# Nanobody side chains at the surface of a Rieske protein

The site on this Rieske (2Fe-2S) protein from Planctomycetota posed a mixed chemical problem. Its loops and short strands offered backbone groups, histidines and nonpolar patches, with charged residues scattered among them. A binder, here a 125-residue nanobody, had to cover the nonpolar surface without stranding polar groups.

Target sequence: MAAVNLIEATAVPTGQAAEVVANGRIFAVFNVDGQFRVIDGICPHAGGPLGKGMLRGNIVTCPWHGWQFNVESGHHCLNQRLCQKTYDSRVENNQVVIDLE

Starting nanobody: QVQLVESGGGVVQPGRSLRLSCAASGSTSGLDVMGWYRQAPGKQRELVASILVENGKTNYADSVKGRFTISRDNSKNTMYLQMNSLKPEDTAVYYCYALVLDEDNEEYVAFDQYWGQGTQVTVSS

The two are predicted to dock like this:
């Protein structure tokens, strides 16, 4: 387990999403009413950037073809078998942090 | 495990063309999406283009539409980016990526990200 700083917490205001590059990977970071949610950031439909999607509540809409994911659970809204990996996050020293294996 | 190897980068004058290649090897049966990101100095890595393995459908960033073409040779698991009418703004390290089905996940349909090491493209007069 290695702690990885993704983005300054203040750079993602509530209701906003951000695309983040860390450890050579793309993550999507979401601020849902002060709770930071983190999922893998590349939409499996066509490779669209989930971190640049529209966030409403816990639901992100990919900007390319409108696939929707719950950012808390990672599940696609219409096909529950399809799931983006989620990462438990915390805020340390104004950084959104996850642990990677 | 999937390994991605880029090639074809270089230094060219504005208005010229380059063709990038990305060869995928290893456990490639689960390839879902391949594509290119790029990172210019002092900028965030950004998506350039993607291609769906299943049906060849392509997507492009607005900044490259009409100038860049992504394609794939299914028989060789090799993806290409043809970059025409290059501009100084296209100067960046170009990274190949792939999403590959996690065949070990018995509970959910999930994908892993794989990335190449990057190839430098420099467009200068």
């Amino acid at each position: 387990m290695a702690a990885v700083n993704l983005i300054e917490a203040t750079a993602v205001p509530t209701g906003q999403a951000a695309e983040v590059v860390a450890n050579g990977r793309i993550f999507a970071v979401f601020n849902v009413d002060g709770q930071f949610r983190v999922i893998d950031g590349i939409c499996p439909h066509a490779g669209g950037p989930l971190g640049k999607g529209m966030l409403r509540g816990n639901i992100v809409t990919c900007p390319w073809h409108g696939w929707q994911f719950n950012v808390e659970s990672g599940h696609h809204c219409l096909n529950q078998r399809l799931c983006q990996k989620t990462y438990d996050s915390r805020v340390e020293n104004n950084q959104v942090v996850i642990d990677l294996e | 495990q999937v390994q991605l190897v880029e090639s074809g980068g270089g230094v060219v004058q504005p208005g010229r063309s380059l063709r990038l290649s990305c060869a995928a090897s290893g456990s490639t049966s689960g390839l879902d999406v391949m594509g290119w990101y790029r990172q210019a100095p002092g900028k965030q890595r950004e998506l350039v283009a993607s291609i769906l393995v299943e049906n060849g459908k392509t997507n492009y960033a607005d900044s490259v539409k009409g100038r860049f073409t992504i394609s794939r040779d299914n028989s060789k698991n090799t993806m290409y980016l043809q970059m025409n009418s290059l501009k100084p703004e296209d100067t960046a390290v170009y990274y190949c990526y792939a999403l590959v089905l996690d065949e070990d996940n018995e509970e959910y349909v999930a994908f892993d990200q794989y990335w190449g090491q990057g190839t430098q493209v420099t467009v200068s007069s």

All structures and effects described here were computed, and none was measured. Numbering runs sequentially along each chain and follows no antibody scheme. Mutations were always in the nanobody, and each variant was made from and compared with the reference, the best design at that point.

## The strand edge and the histidine loops

Tyrosine in place of Gln113, in CDR3, greatly reduced predicted binding. The glutamine had hydrogen-bonded to the backbone of target Ile26 and rested against Ile26 and Ile42. The variant could not be placed reliably, perhaps because a rigid ring could not reproduce that arrangement.

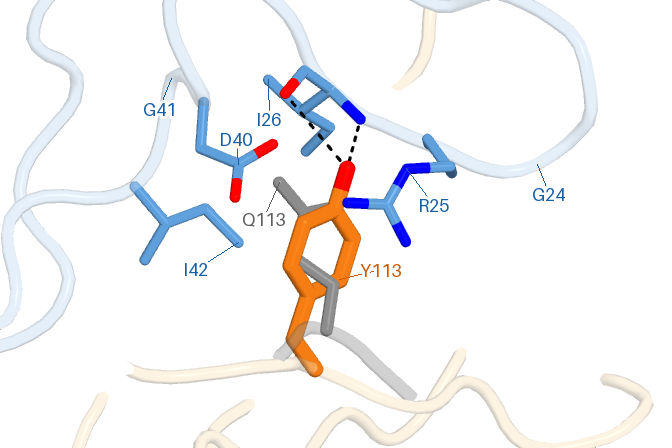
Tyrosine in place of Gln113 near target Ile26 and Ile42, with the old side chain gray, the new one orange and target residues blue. Each close-up shows one of several predicted models, with close polar atoms joined by dashes; the text goes by what most predictions agree on, which may be fewer bonds.

Glutamate in place of Lys57, in CDR2, improved predicted binding. The lysine had no lasting partner, whereas the carboxylate hydrogen-bonded to target His65, a natural pairing with a histidine NH. This variant became the reference.

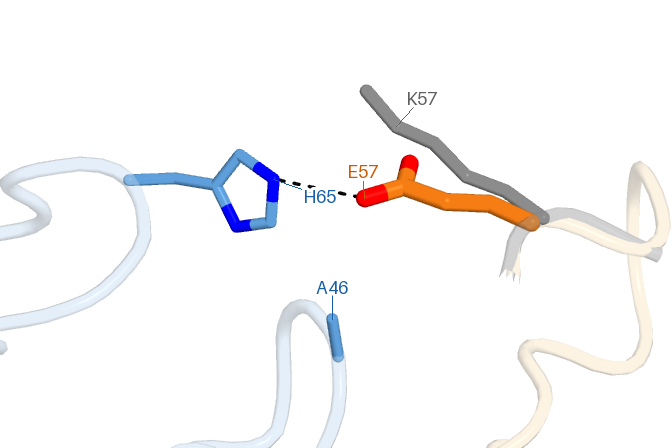
Glutamate in place of Lys57, with target Ala46 and His65.

Arginine in place of Val33 (CDR1), with lysine in place of Phe111 (CDR3), was expected to give a much weaker binder. The new side chains bonded to the backbone of target His45 and Pro44, respectively, but the phenylalanine's contact with target Leu82 and the Glu57 bond disappeared. Charges may have been poor substitutes for nonpolar packing.

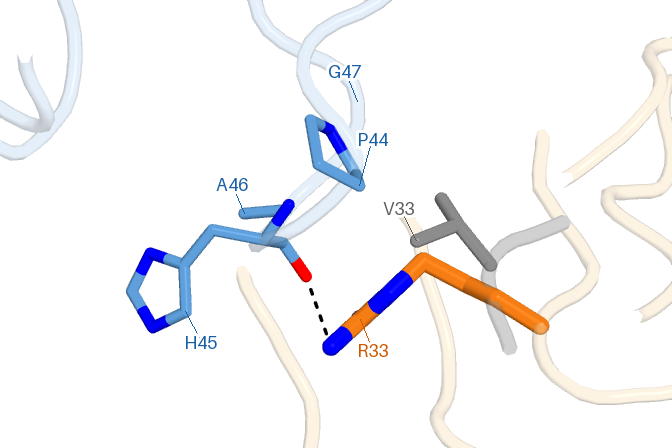
Arginine in place of Val33, beside target Pro44 to Gly47.

Phenylalanine in place of both Asp32 and Leu99, alanine in place of Ser50 and glycine in place of Val109 sharply diminished predicted binding. No dependable complex emerged, leaving the cause unresolved. Ser50 had bonded to the backbone of target Ala46, which an alanine side chain cannot do, and Leu99 had covered target Ile42 and Pro44.

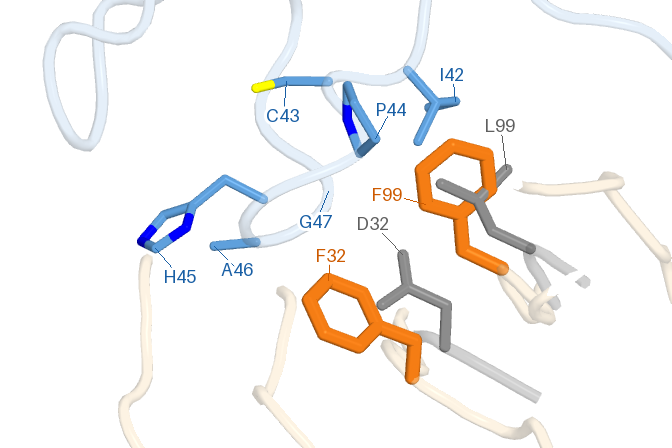
Phenylalanine in place of Leu99 and Asp32, along target Ile42 to Gly47.

Tryptophan in place of Leu99 alone also reduced predicted binding greatly. The indole kept leucine's partners, reached target Asp40 and Cys43, and bonded to the Ile42 backbone. These added contacts did not explain the loss, although the ring may have been too bulky for this CDR3 position.

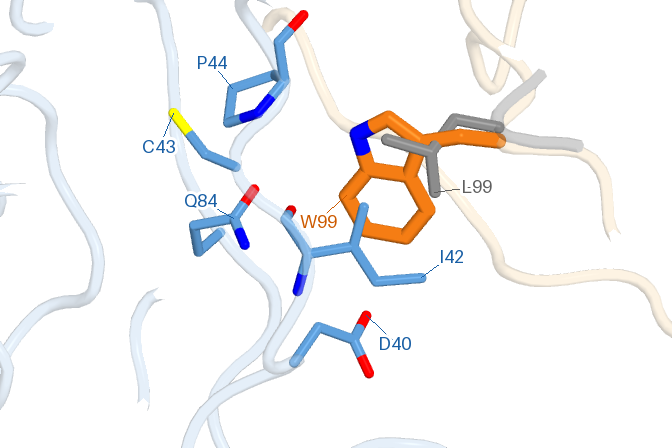
Tryptophan in place of Leu99, with target Asp40, Ile42, Cys43 and Pro44.

Lysine in place of Asp32 and isoleucine in place of Val33 were together predicted to boost binding. Valine had touched only target Ala46, while isoleucine also reached Pro44 and Gly47, and the lysine grazed Pro44 and His45. Fuller coverage of this loop plausibly helped, and both CDR1 mutations entered the reference.

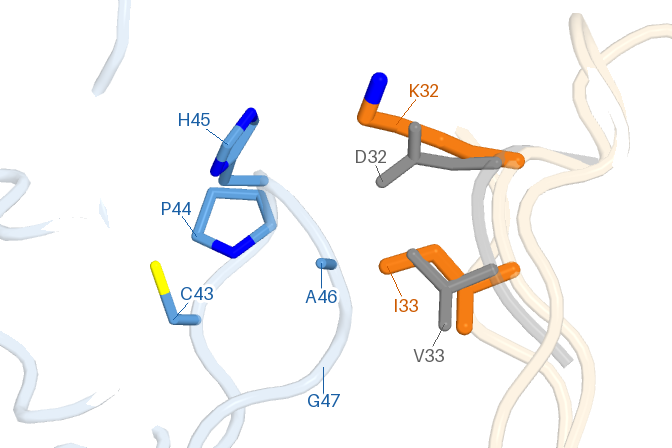
Isoleucine in place of Val33 and lysine in place of Asp32, beside target Cys43 to Gly47.

## CDR3 and its neighbouring contacts

Isoleucine in place of Leu31, methionine in place of Tyr97, and leucine in place of both Val109 and Ala110 gave a stronger predicted binder. Leu110 lay against target Cys83 and Gln84, where alanine had only brushed Cys83, and Lys32 settled onto target Pro44 and His45. Leu109 kept the backbone hydrogen bonds to target Arg81 and Cys83, Met97 still met target Ile42, and Ile31 had no regular partner. The added packing may have outweighed a new approach of nanobody Asp112 to the like-charged target Asp40. All four mutations were carried forward.

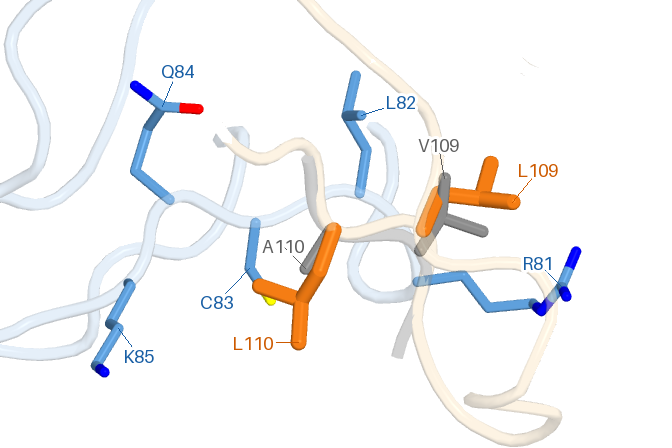
Leucine in place of Val109 and Ala110, along target Arg81 to Lys85.

Tyrosine in place of Lys32, lysine in place of Leu52, glutamine in place of Glu57 and glycine in place of Tyr108 reduced predicted binding. Tyr32 lost touch with the target, Gln57 no longer bonded to target His65, and Gly108 gave up the ring's packing against target His75, Arg81 and Cys83. New salt bridges elsewhere and a bond from Lys52 to the target His45 backbone apparently did not compensate.

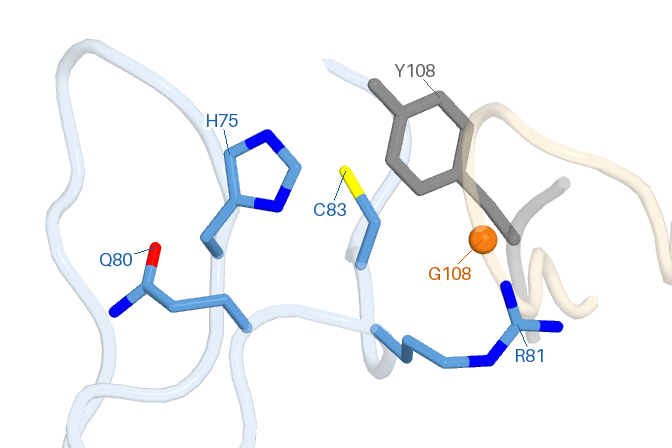
Glycine in place of Tyr108, with target His75, Arg81 and Cys83.

A much weaker binder was predicted with leucine in place of Ser50, serine in place of Asn59, phenylalanine in place of Glu106 and glutamine in place of Tyr108. The binding geometry was too uncertain to assign a cause, although the hydroxyl that had bonded to target Ala46 was again missing.

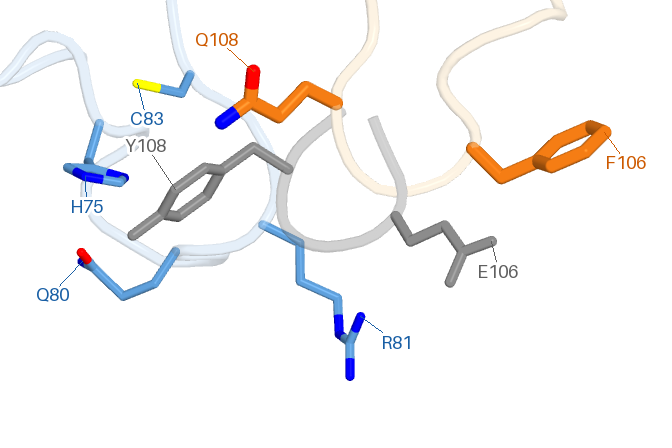
Glutamine in place of Tyr108 and phenylalanine in place of Glu106, near target His75, Arg81 and Cys83.

Glycine in place of Leu99, with serine in place of Leu110, was predicted to diminish binding severely. Gly99 left target Ile42 and Pro44 untouched, and the nanobody shifted, with Ser110 bonding to target Arg25 and Asp40 and CDR1 leaving Pro44. The two leucines may have helped fix its orientation.

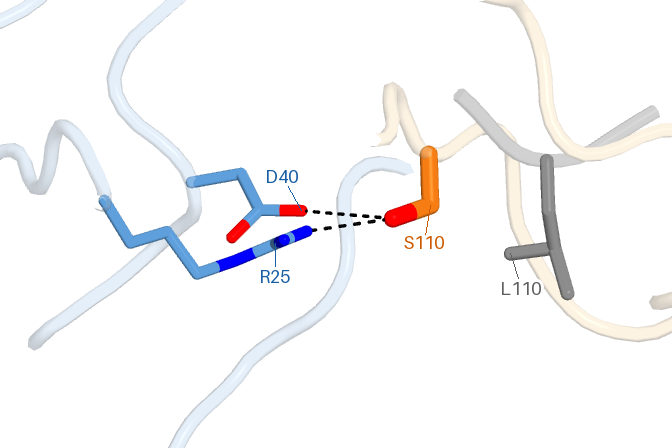
Serine in place of Leu110 near target Arg25 and Asp40, with the old binder overlaid on the new pose.

## CDR1 and the loop around target Pro44

Predicted binding fell steeply with proline in place of Ile33, serine in place of Asn59, methionine in place of Tyr108 and leucine in place of Gln113. Ser59 and Met108 kept their predecessors' partners. However, Pro33 no longer reached target Pro44, and Leu113 lost target Arg25 and Ile26, including the backbone bond. Either loss could have contributed.

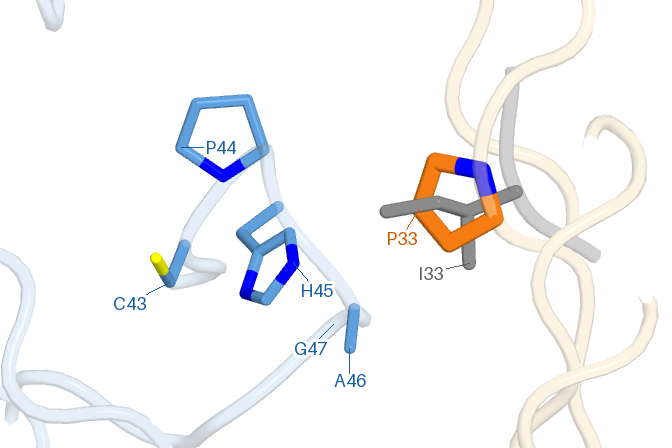
Proline in place of Ile33, beside target Cys43 to Gly47.

Tryptophan in place of Ile33, on its own, was expected to make a far weaker binder. It reached target Ile42 and bonded to the Pro44 backbone, but Glu57 lost its bond to target His65 and framework Gln44 lost target Glu19 and Val21. The large ring probably disturbed the seating of the whole nanobody.

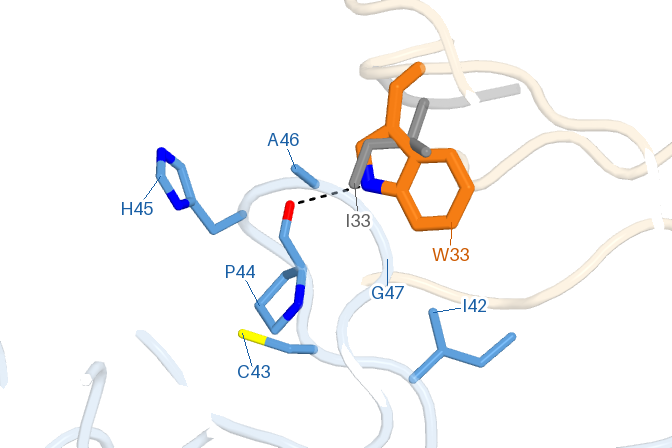
Tryptophan in place of Ile33, along target Ile42 to Gly47.

Phenylalanine in place of both Ile33 and Tyr108, lysine in place of Leu52 and alanine in place of Leu109 reduced predicted binding. Phe108 and Ala109 preserved the existing contacts, Phe33 spread further along the loop, and Lys52 exchanged target Ala46 for His45. Meanwhile, Lys32 lost its packing and Glu57 its bond, again suggesting that a ring at position 33 unsettled other contacts.

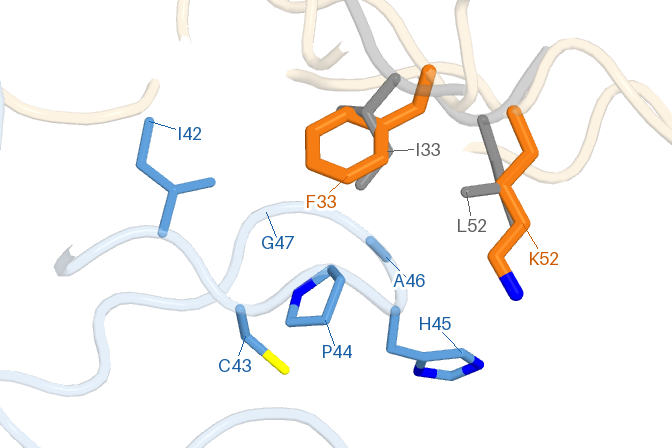
Phenylalanine in place of Ile33 and lysine in place of Leu52, along target Ile42 to Gly47.

## The CDR3 side chains

Aspartate in place of Tyr108, with tryptophan in place of Gln113, greatly diminished predicted binding. Asp108 only skimmed the tyrosine's partners, Trp113 lost target Ile26 and its backbone bond, and CDR1 loosened. A salt bridge from Asp112 to target Arg25 was seemingly insufficient compensation.

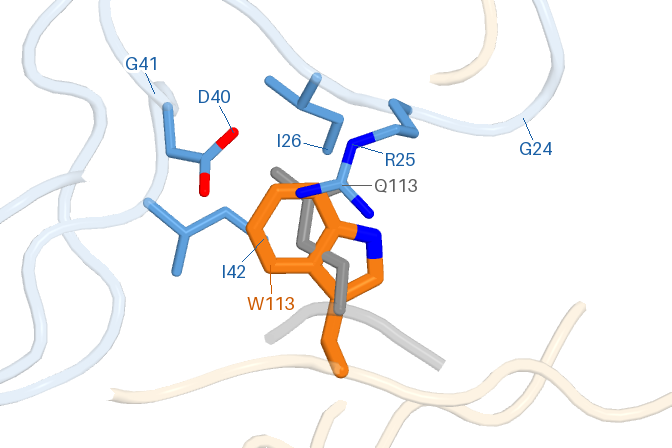
Tryptophan in place of Gln113, with target Arg25, Ile26, Asp40 and Ile42.

Glutamate in place of Tyr108 and arginine in place of Leu110 left predicted binding essentially unchanged, and the reference was retained. Glu108 touched only target Cys83, while Arg110 moved from target Cys83 and Gln84 to Lys85. Neither the ring nor the leucine appeared indispensable, though the mutations could have offset each other.

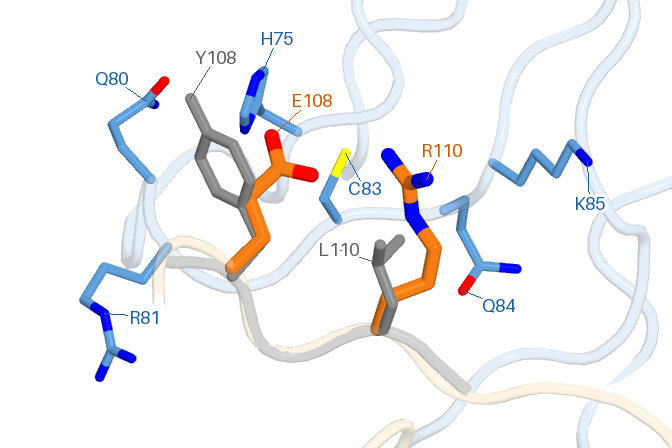
Glutamate in place of Tyr108 and arginine in place of Leu110, near target His75 and Gln80 to Lys85.

Isoleucine in place of Lys32 and leucine in place of Phe111 were predicted to weaken binding greatly. Ile32 hardly reached target Pro44 and lost His45, while Leu111 kept Pro44 but lost target Leu82. Both side chains may have been too short.

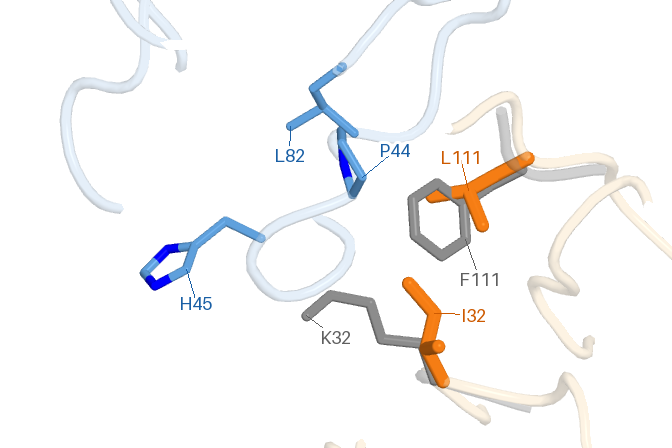
Leucine in place of Phe111 and isoleucine in place of Lys32, with target Pro44, His45 and Leu82.

With tyrosine in place of Phe111, predicted binding was about the same. The ring still spanned target Pro44 and Leu82, suggesting that the hydroxyl was tolerated without benefit. Phenylalanine stayed in the reference.

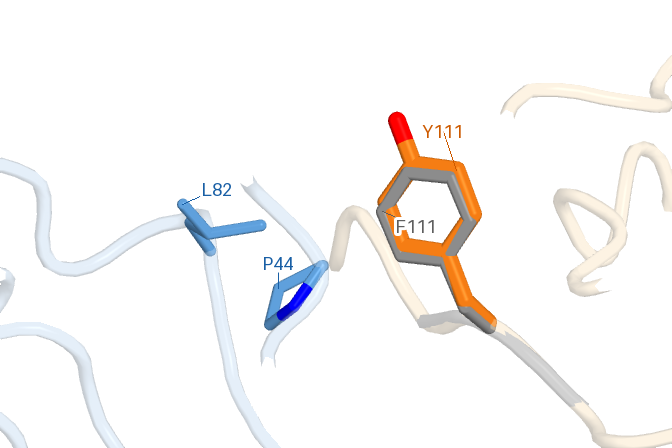
Tyrosine in place of Phe111, with target Pro44 and Leu82.

Glutamine in place of Glu106 made no appreciable difference to predicted binding and was not adopted. Both residues merely grazed target Arg81, so the charge probably contributed little.

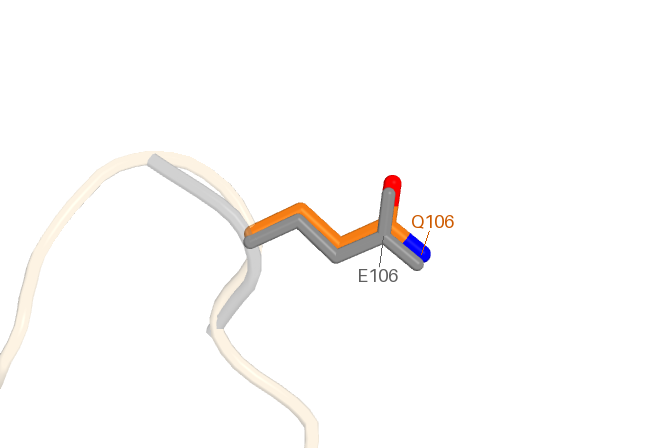
Glutamine in place of Glu106, with no target residue near enough to be drawn.

Asparagine in place of Ser50, isoleucine in place of both Leu99 and Gln113, and tyrosine in place of Phe111 gave a much weaker predicted binder. Asn50 kept the bond to target Ala46, but the nanobody shifted: Ile99 and CDR1 lost target Pro44, Tyr111 moved to target Asp40 and Ile42, and Ile113 lacked the backbone bond. Because Tyr111 alone had been neutral, the other mutations, or their combination with it, were probably responsible.

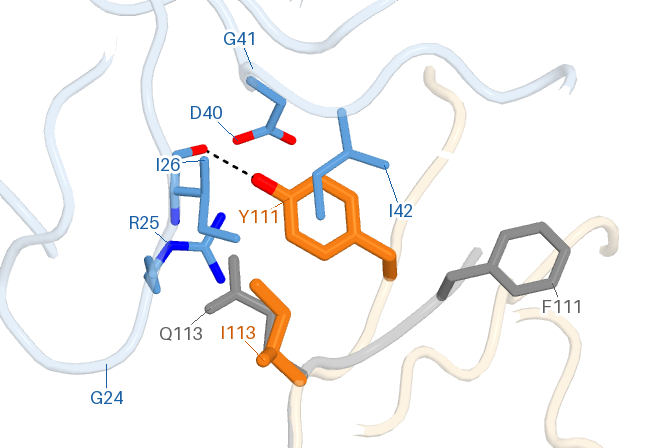
Tyrosine in place of Phe111 and isoleucine in place of Gln113 near target Arg25, Ile26, Asp40 and Ile42, with the old binder overlaid on the new pose.

## The interface as a whole

The best design carried Ile31, Lys32, Ile33, Glu57, Met97, Leu109 and Leu110. It had a confidently modelled interface and was expected to bind far more strongly than the starting nanobody.

Final nanobody: QVQLVESGGGVVQPGRSLRLSCAASGSTSGIKIMGWYRQAPGKQRELVASILVENGETNYADSVKGRFTISRDNSKNTMYLQMNSLKPEDTAVYYCMALVLDEDNEEYLLFDQYWGQGTQVTVSS

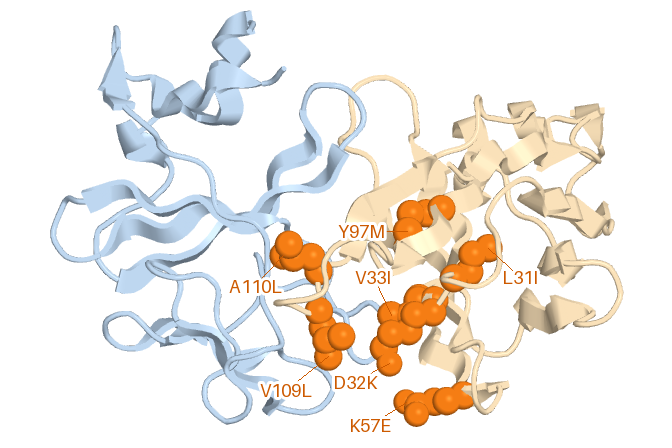
The final complex, with the target pale blue, the nanobody pale orange and side chains that differ from the start as orange spheres.

The predictions favored close-fitting nonpolar coverage of the target loop from Ile42 to Gly47: isoleucine at nanobody position 33, leucine at 99, and phenylalanine or tyrosine at 111 to span target Pro44 and Leu82. Lysine at 32 lay alongside, although its contribution was never isolated.

The favored polar contacts were glutamate at 57 for target His65 and glutamine at 113 for the target Ile26 backbone. The best design also retained Ser50 against target Ala46, backbone pairing from position 109 to target Arg81 and Cys83, and framework contacts with the target strands. Positions 106, 108 and 110 appeared more permissive.

The models disfavored tryptophan at 33 or 99, and every variant that replaced Leu99 or Gln113 fared far worse. Extra contacts or salt bridges were no guarantee of better predicted binding, particularly when established contacts were lost along the way.